# Reshaping a nanobody against a Vibrio LysR regulator

The target was a LysR family transcriptional regulator from Vibrio, possibly just one domain of it, and the binder was a nanobody. Nothing was measured at the bench: every structure and every effect on binding was computed.

Target sequence: MERHSLDDLLLFVSVARYQSLTQASERLNVPLATLSRKLKRLETNLNCRLFNRSAHHFALTNDGEKYYQLCEPLLLSLNNVTSRIATERQSLSGTSKYQRQLT

Starting nanobody: DVQLVESGGGLVQAGGSLGLSCAASGTIYKYNTMGWYRQAPGKQREMVATSSSTGRTNYADSAKGRFTISRDNAKNTVYLQMNSLKPEDTAVYYCNYIIGGWDGPDENYWGQGTQVTVSS

In silico complex, binder last:
């Protein structure tokens, strides 16, 4: 899977969690048009429709619901790992500062 | 259009519990977010808790650990269980129903509100 495809997948999960393109755009600080374009790119790359755009309101396709259910827990797990790495990096940074003072 | 009917408000002593419900009717959309907002006299309306049809919940800091939102999608009904109530929880509680748009703003529907009064 291409690296930019993974970024677009994160955007998809976020939009599906908010059930609103506008709310997702505001929360993620991503312009609405940019968000829409990246989601269309994801669908093209996957050769799969995730959103029902013929509806006036936000709607997922059956595939969209399936992929949301599969991807959301994986992305939550990844966020937990990155938070642990950030915490460990802060500890190592403190240790390095202390060692420089001793030398 | 979506119509919302709240129920369950009333008078309760501090430390007590109260359950609110809100039934949605009319044109029901599969992808929606329902929730509870409240407004005390002289204050702005504030979010208390929300629950989306895709399973996302959100709580105001003042509600965390004391309030629980749940929903019954078959009945298009959202519930708010309020425990360990405090006098500062006294407000009119409003049910909210949100439908997300693609190229336009979200659509918001509001109930008439139900009074919750917590005596000291």
């Amino acid at each position: 899977m291409e690296r930019h495809s993974l970024d677009d997948l994160l955007l998809f999960v976020s939009v599906a969690r908010y059930q609103s393109l506008t709310q997702a755009s505001e929360r993620l600080n991503v312009p609405l048009a940019t968000l829409s374009r990246k989601l269309k790119r994801l669908e093209t790359n996957l050769n799969c429709r995730l959103f029902n755009r013929s509806a006036h309101h936000f709607a997922l396709t059956n595939d969209g619901e399936k992929y949301y259910q599969l991807c959301e827990p994986l992305l939550l797990s990844l966020n937990n790992v990155t938070s642990r790495i950030a915490t460990e990096r802060q500890s190592l940074s403190g240790t390095s500062k202390y060692q420089r003072q001793l030398t | 259009d979506v119509q919302l009917v709240e129920s369950g408000g009333g008078l309760v002593q501090a430390g007590g519990s109260l359950g609110l419900s809100c039934a949605a009717s009319g044109t029901i959309y599969k992808y929606n977010t329902m929730g509870w907002y409240r407004q005390a006299p002289g204050k702005q309306r504030e979010m208390v808790a929300t629950s989306s049809s895709t399973g996302r919940t959100n709580y105001a800091d003042s509600a965390k650990g004391r309030f629980t939102i749940s929903r019954d999608n078959a009945k298009n009904t959202v519930y708010l269980q309020m425990n360990s109530l405090k006098p500062e929880d006294t407000a009119v509680y409003y049910c909210n129903y949100i439908i997300g748009g693609w190229d336009g703003p979200d659509e918001n529907y509001w109930g008439q509100g139900t009074q919750v009064t917590v005596s000291s």

Residues are numbered sequentially along each chain, not by an antibody scheme.

The starting design used all three binding loops. In CDR1, Y31 lay against target Q19, F58, A59 and L60 and hydrogen-bonded to target E65. Binder N32 and T33, with S53 and T54 of CDR2, converged on target Q19 through hydrogen bonds. In CDR3, G100 paired its backbone with that of target F58, while W102 nestled among target L21, F51, R53, H57 and F58. Each variant was built on the best design so far, the incumbent, and compared with it.

Variant 1. Introduced together, T to N at position 54, R to K at 56 and I to R at 98 were a large setback for predicted binding. Binder T54 had bonded to target Q19, binder R56 had rested against target R17 and Y18, and binder I98 had no steady partner. The variant could not be placed reliably on the target, so no single replacement could be blamed.

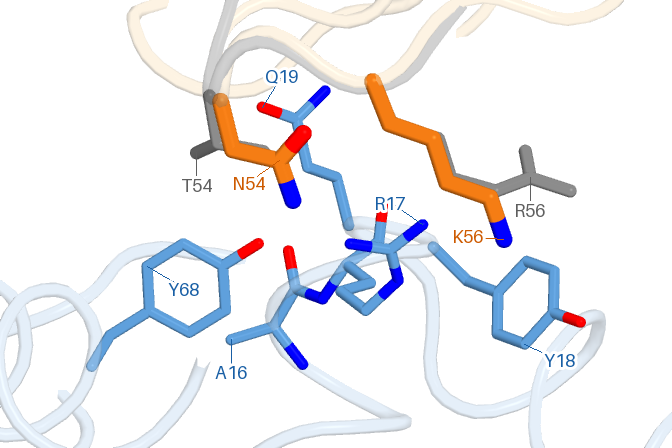
T to N at 54 and R to K at 56 are overlaid on the earlier pose, with old side chains gray, new ones orange, and target A16, R17, Y18, Q19 and Y68 blue. Only one of the repeated predictions is pictured each time, with dashes for its possible hydrogen bonds; the text follows the consensus of the predictions, so the two can differ.

Variant 2. Following T to N at position 54 and I to R at 98, the complex was predicted to be far less stable. Again no convincing arrangement emerged. Keeping binder R56 did not rescue the design, so the trouble lay with one or both of these replacements.

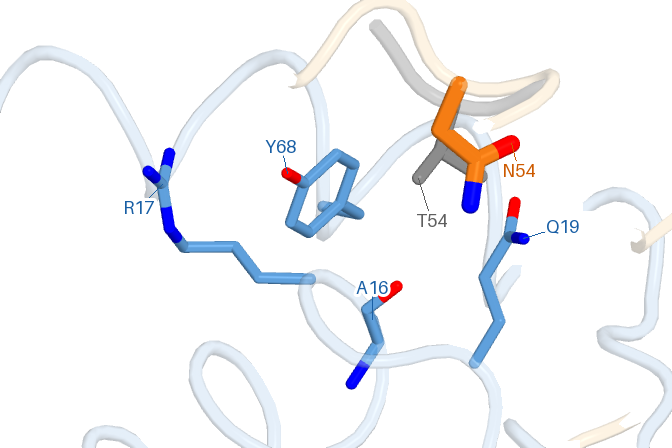
T to N at 54 is overlaid on the earlier pose beside target A16, R17, Q19 and Y68.

Variant 3. Under N to L at position 32 and G to Q at 104, the modelled interface became much weaker. Both original residues had bonded through their backbones, binder N32 to target Q19 and binder G104 to target T22. The new side chains may have disturbed the loop shapes behind those bonds, but the structure was too uncertain to tell.

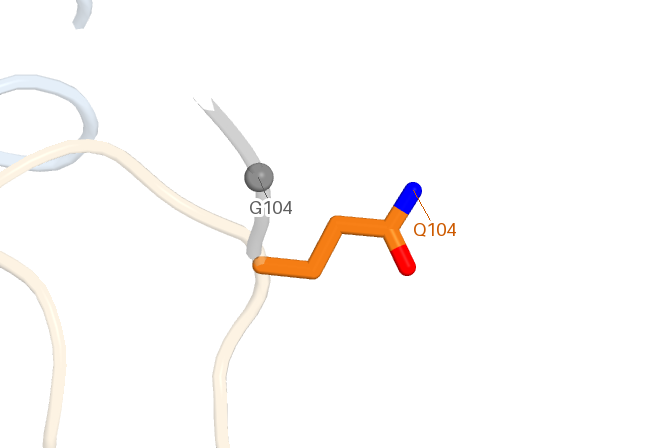
G to Q at 104 is overlaid on the earlier pose, with no target residue close enough to draw.

Variant 4. Introduced into the starting design, S to A at position 52, T to N at 54 and R to K at 56 improved predicted binding. Binder N54 kept a backbone bond to target Q19 and added bonds to the backbone of target A16 and R17, a job that suits asparagine's amide. Binder K56 still sat near the like charge of target R17, and position 52 only grazed target Q19, before and after. Elsewhere, binder T33 lost its bond to Q19, and binder W102 traded a bond to the backbone of target H57 for one to H56. The asparagine plausibly helped, though it was not tested alone. This became the incumbent.

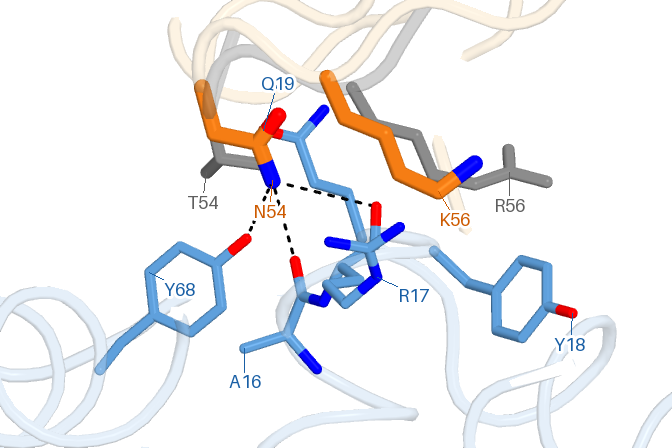
T to N at 54 and R to K at 56 appear with target A16, R17, Y18, Q19 and Y68.

Variant 5. Following N to D at position 58, the computed complex was more stable. Neither residue made a lasting contact with the target in this comparison, so direct contacts did not explain the gain. A negative charge may have complemented the target's arginines from a distance. The replacement was carried forward.

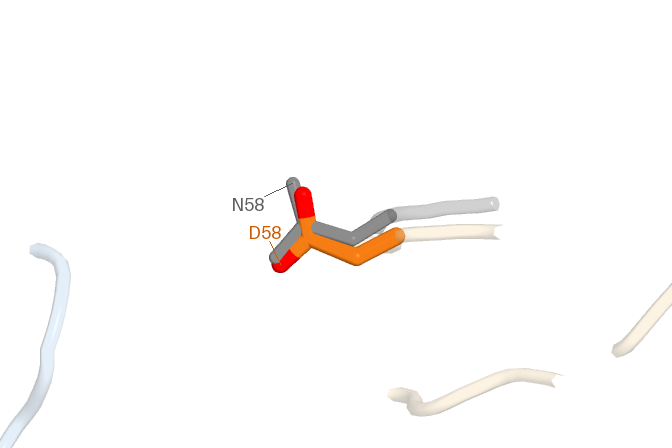
N to D at 58 is shown, with no target residue near enough to include.

Variant 6. Under G to Y at position 101 and E to A at 107, the predicted interface weakened sharply. Binder G101 had made backbone bonds with target L21 and T22, while binder E107 had leaned on and bonded to target H57. Alanine cannot make that side-chain bond, and tyrosine may have redirected the loop, but there was no dependable structure to check.

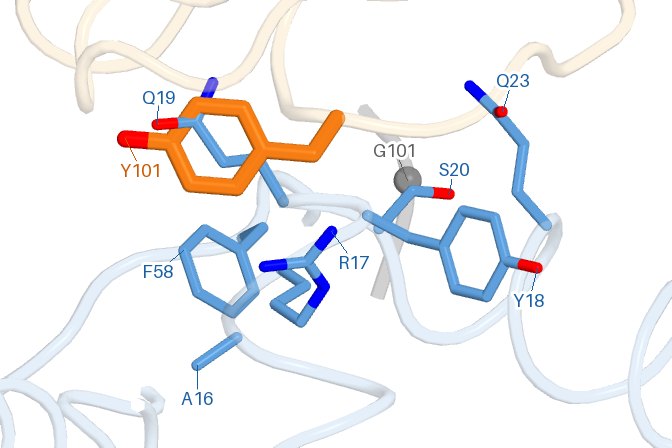
G to Y at 101 is overlaid on the earlier pose near target Y18, Q19, S20, Q23 and F58.

Variant 7. Introduced into the incumbent, Y to V at position 31, I to N at 99 and D to Q at 103 were a major setback for expected binding. Binder Y31 had covered target Q19, F58, A59, L60 and E65, binder I99 had touched target H57, and binder D103 had bonded to target H56. The variant found no clear fit. Valine lacks tyrosine's reach and hydroxyl, making it a reasonable suspect, though the other replacements could have contributed.

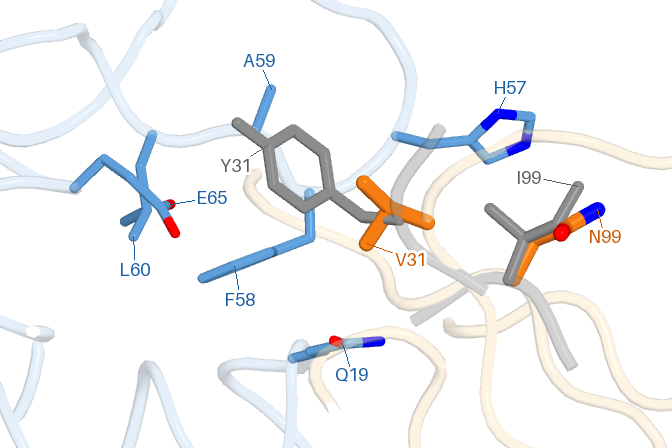
Y to V at 31 and I to N at 99 appear with target Q19, H57, F58, A59, L60 and E65.

Variant 8. Following I to R at position 98 alone, the modelled complex was far less stable. The isoleucine had no consistent target contact to lose, yet the binder's placement became uncertain. Arginine perhaps disturbed CDR3 as that loop then stood, which could also account for variants 1 and 2.

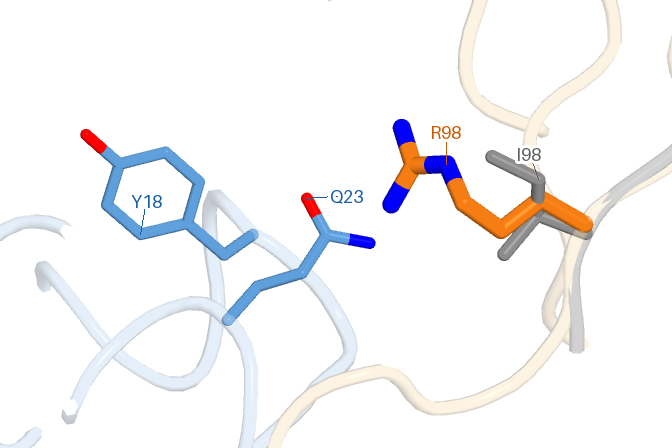
I to R at 98 is overlaid on the earlier pose beside target Y18 and Q23.

Variant 9. Under I to R at position 98 together with G to R at 101, the predicted interface became stronger. Binder R98 now rested against target Q23. Position 101 gave up its backbone bonds to target L21 and T22 and only brushed target H56, H57 and F58, while binder G104 also let go of T22. In exchange, binder W102 bonded to the backbone of target N52 and H57, and binder K56 gained a salt bridge to target E72. Only position 101 differed from variant 8, so its arginine made the difference, probably by rearranging the loop. Both replacements joined the incumbent.

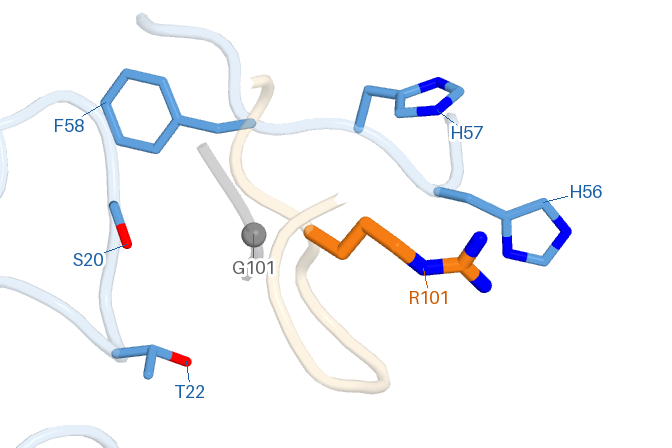
G to R at 101 appears with target S20, T22, H56, H57 and F58.

Variant 10. Introduced as a pair, Y to R at position 31 and T to S at 33 set predicted binding back severely. Binder R31 formed a salt bridge with target E65 but lost tyrosine's contacts with target A59 and L60. Position 33 went from faint contact to nothing steady. Binder N54 also lost bonds to target A16 and Q19, and binder K56 lost its bridge to target E72. A new charge pair apparently could not repay those losses.

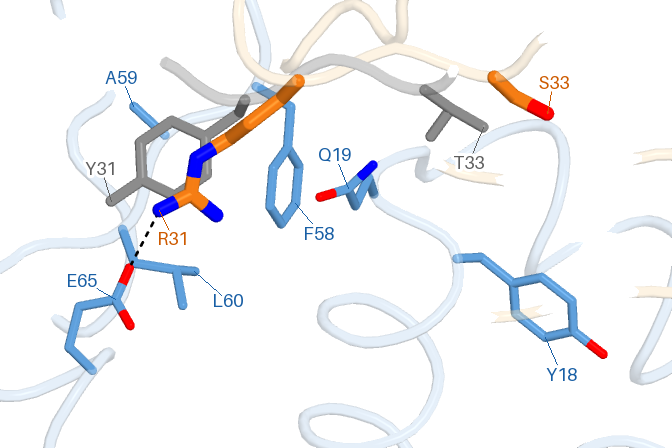
Y to R at 31 and T to S at 33 appear with target Y18, Q19, F58, A59, L60 and E65.

Variant 11. Following N to T at position 54 and E to N at 107, the complex was expected to be much less stable. The first replacement removed the amide that reached the backbone of target A16 and R17, and the second shortened and neutralized a partner of target H57. Either could have mattered, and no trustworthy geometry emerged to separate them.

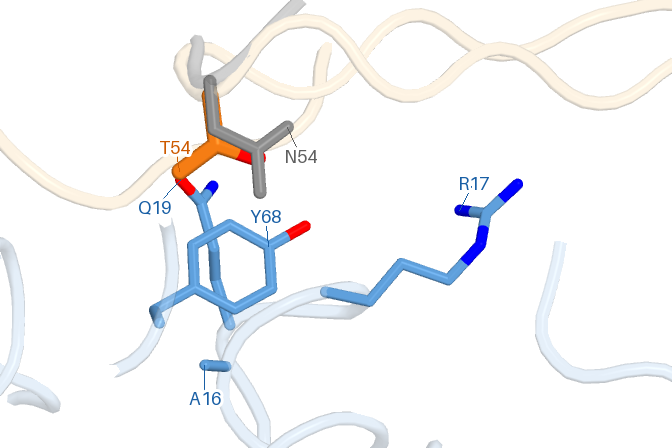
N to T at 54 is overlaid on the earlier pose beside target A16, R17, Q19 and Y68.

Variant 12. Under K to R at position 56, D to E at 58 and W to F at 102, the computed interface became far weaker. In the incumbent, binder K56 paired with target E72, and binder D58 by now formed salt bridges with target R17 and R27. Binder W102 spread across target F51, N52, R53, H56, H57 and F58. The replacements preserved charge and aromatic character, yet the variant had no settled position, suggesting that exact size and shape mattered at one or more sites.

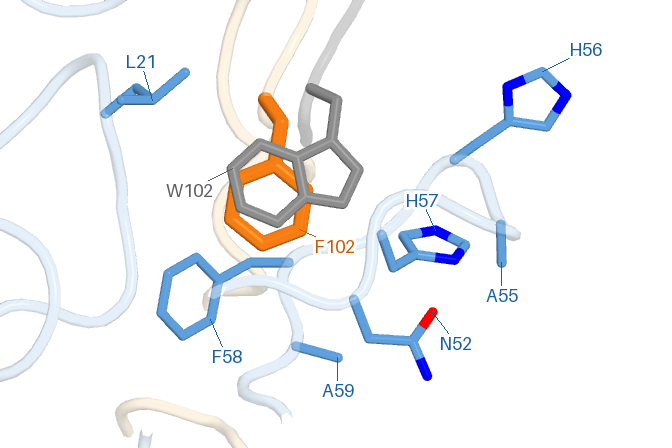
W to F at 102 is overlaid on the earlier pose near target L21, N52, H56, H57 and F58.

Variant 13. Introduced into this binder, Y to E at position 29 and S to N at 53 were a setback for modelled binding. Binder E29 kept touching target H57 and added a hydrogen bond, while binder N53 still bonded to target Q19. The cost may have come from shifts elsewhere: despite some new contacts, binder N54 lost its backbone bond to Q19, binder K56 its bridge to target E72, and binder W102 its packing against target H56.

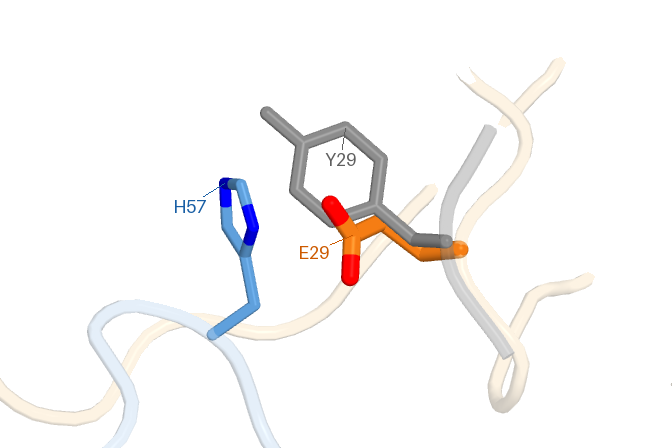
Y to E at 29 appears beside target H57.

Variant 14. Following N to D at position 32 and G to D at 100, the predicted stability of the complex fell steeply. Binder N32 and G100 had made backbone bonds to target Q19 and F58, respectively. Burying carboxylates without positive partners is costly and may have been the problem, although the variant's placement was too doubtful to confirm it.

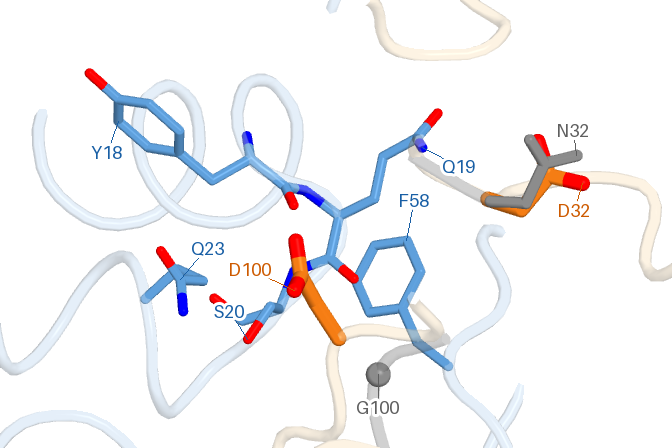
G to D at 100 and N to D at 32 are overlaid on the earlier pose near target Y18, Q19, S20, Q23 and F58.

Variant 15. Under Y to G at position 31, W to I at 102 and E to R at 107, the interface was predicted to be much weaker. The variant removed both broadly packed aromatic side chains around target F58 and reversed a charge beside target H57. No credible complex remained, plausibly because so much contact surface had gone.

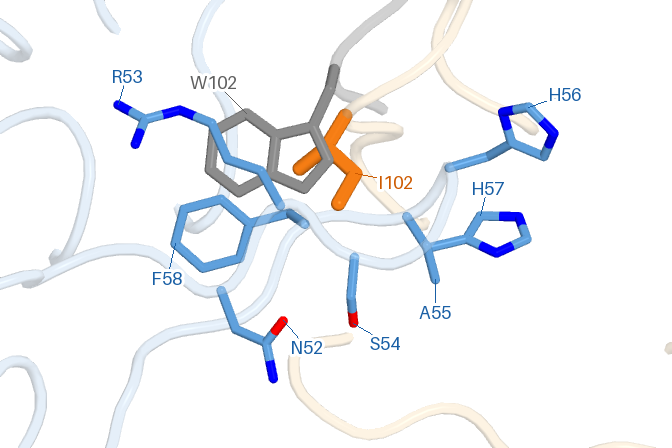
W to I at 102 is overlaid on the earlier pose beside target N52 through F58.

Variant 16. Introduced together, R to K at position 98 and G to N at 100 were a large setback for computed binding. Binder K98 kept the charge but scarcely reached target Q23. Binder N100 retained the backbone bond to target F58 and pressed against target S20, which lost its bond to binder D106. Binder Y31 also lost its bond to target L60, and binder K56 its bridge to target E72. Crowding at 100, poorer packing at 98, or both may have shifted the binder.

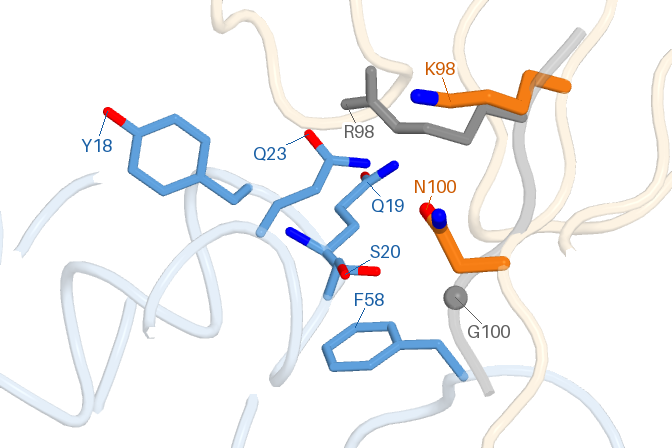
G to N at 100 and R to K at 98 appear with target Y18, Q19, S20, Q23 and F58.

Variant 17. Following Y to T at position 29, N to F at 54 and E to L at 107, the modelled complex was less stable. Binder F54 settled against target L60, E65 and Y68 but gave up asparagine's hydrogen bonds. At target H57, binder T29 made only glancing contact, and binder L107 packed without bonding. Binder W102 also lost its hold on target H56. The new hydrophobic contacts seemingly did not cover these losses.

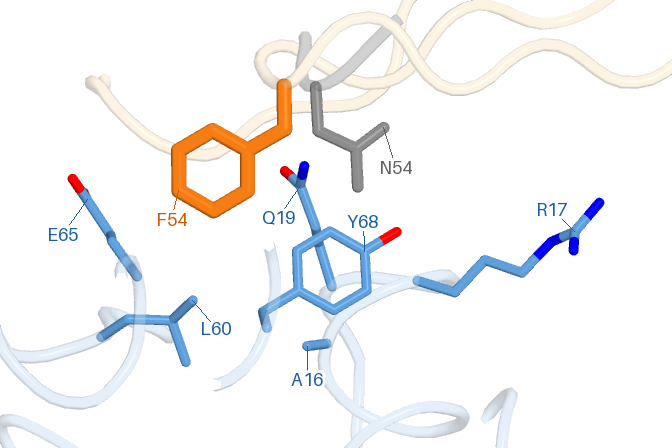
N to F at 54 appears with target A16, R17, Q19, L60, E65 and Y68.

The best design overall was variant 9, predicted to bind far better than the start and with a confidently modelled interface. It carried S to A at 52, T to N at 54, R to K at 56, N to D at 58, I to R at 98 and G to R at 101.

Final nanobody: DVQLVESGGGLVQAGGSLGLSCAASGTIYKYNTMGWYRQAPGKQREMVATSASNGKTDYADSAKGRFTISRDNAKNTVYLQMNSLKPEDTAVYYCNYRIGRWDGPDENYWGQGTQVTVSS

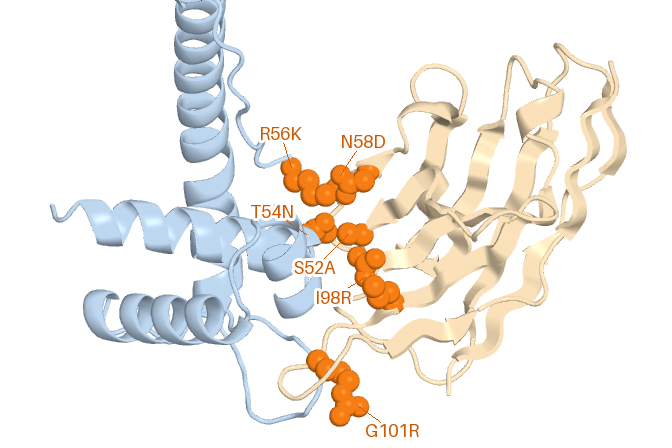
The whole final complex is shown with the target pale blue, the binder pale orange and the side chains that differ from the start as orange spheres.

Against this target, the predictions favored large aromatic anchors that also form hydrogen bonds: binder Y31 against target F58 to L60 and E65, and binder W102 along the target loop from F51 to F58. Around target Q19, they favored compact, neutral polar residues, namely binder N32, S53 and N54. Complementary charges completed that side, with binder K56 facing target E72 and binder D58 facing target R17 and R27. In CDR3, the preferred design kept glycine at 100 against the backbone of target F58 and glutamate at 107 beside target H57. Arginine at 98 was favored only alongside arginine at 101.

The predictions went against variants that shrank the aromatic anchors, added a side chain at 100, or traded hydrogen bonds for hydrophobic bulk. Most of those replacements came in groups, so their individual costs remained uncertain. Several poorer variants also gained an attractive local contact, which makes it worth checking what each new contact displaces across the rest of the interface.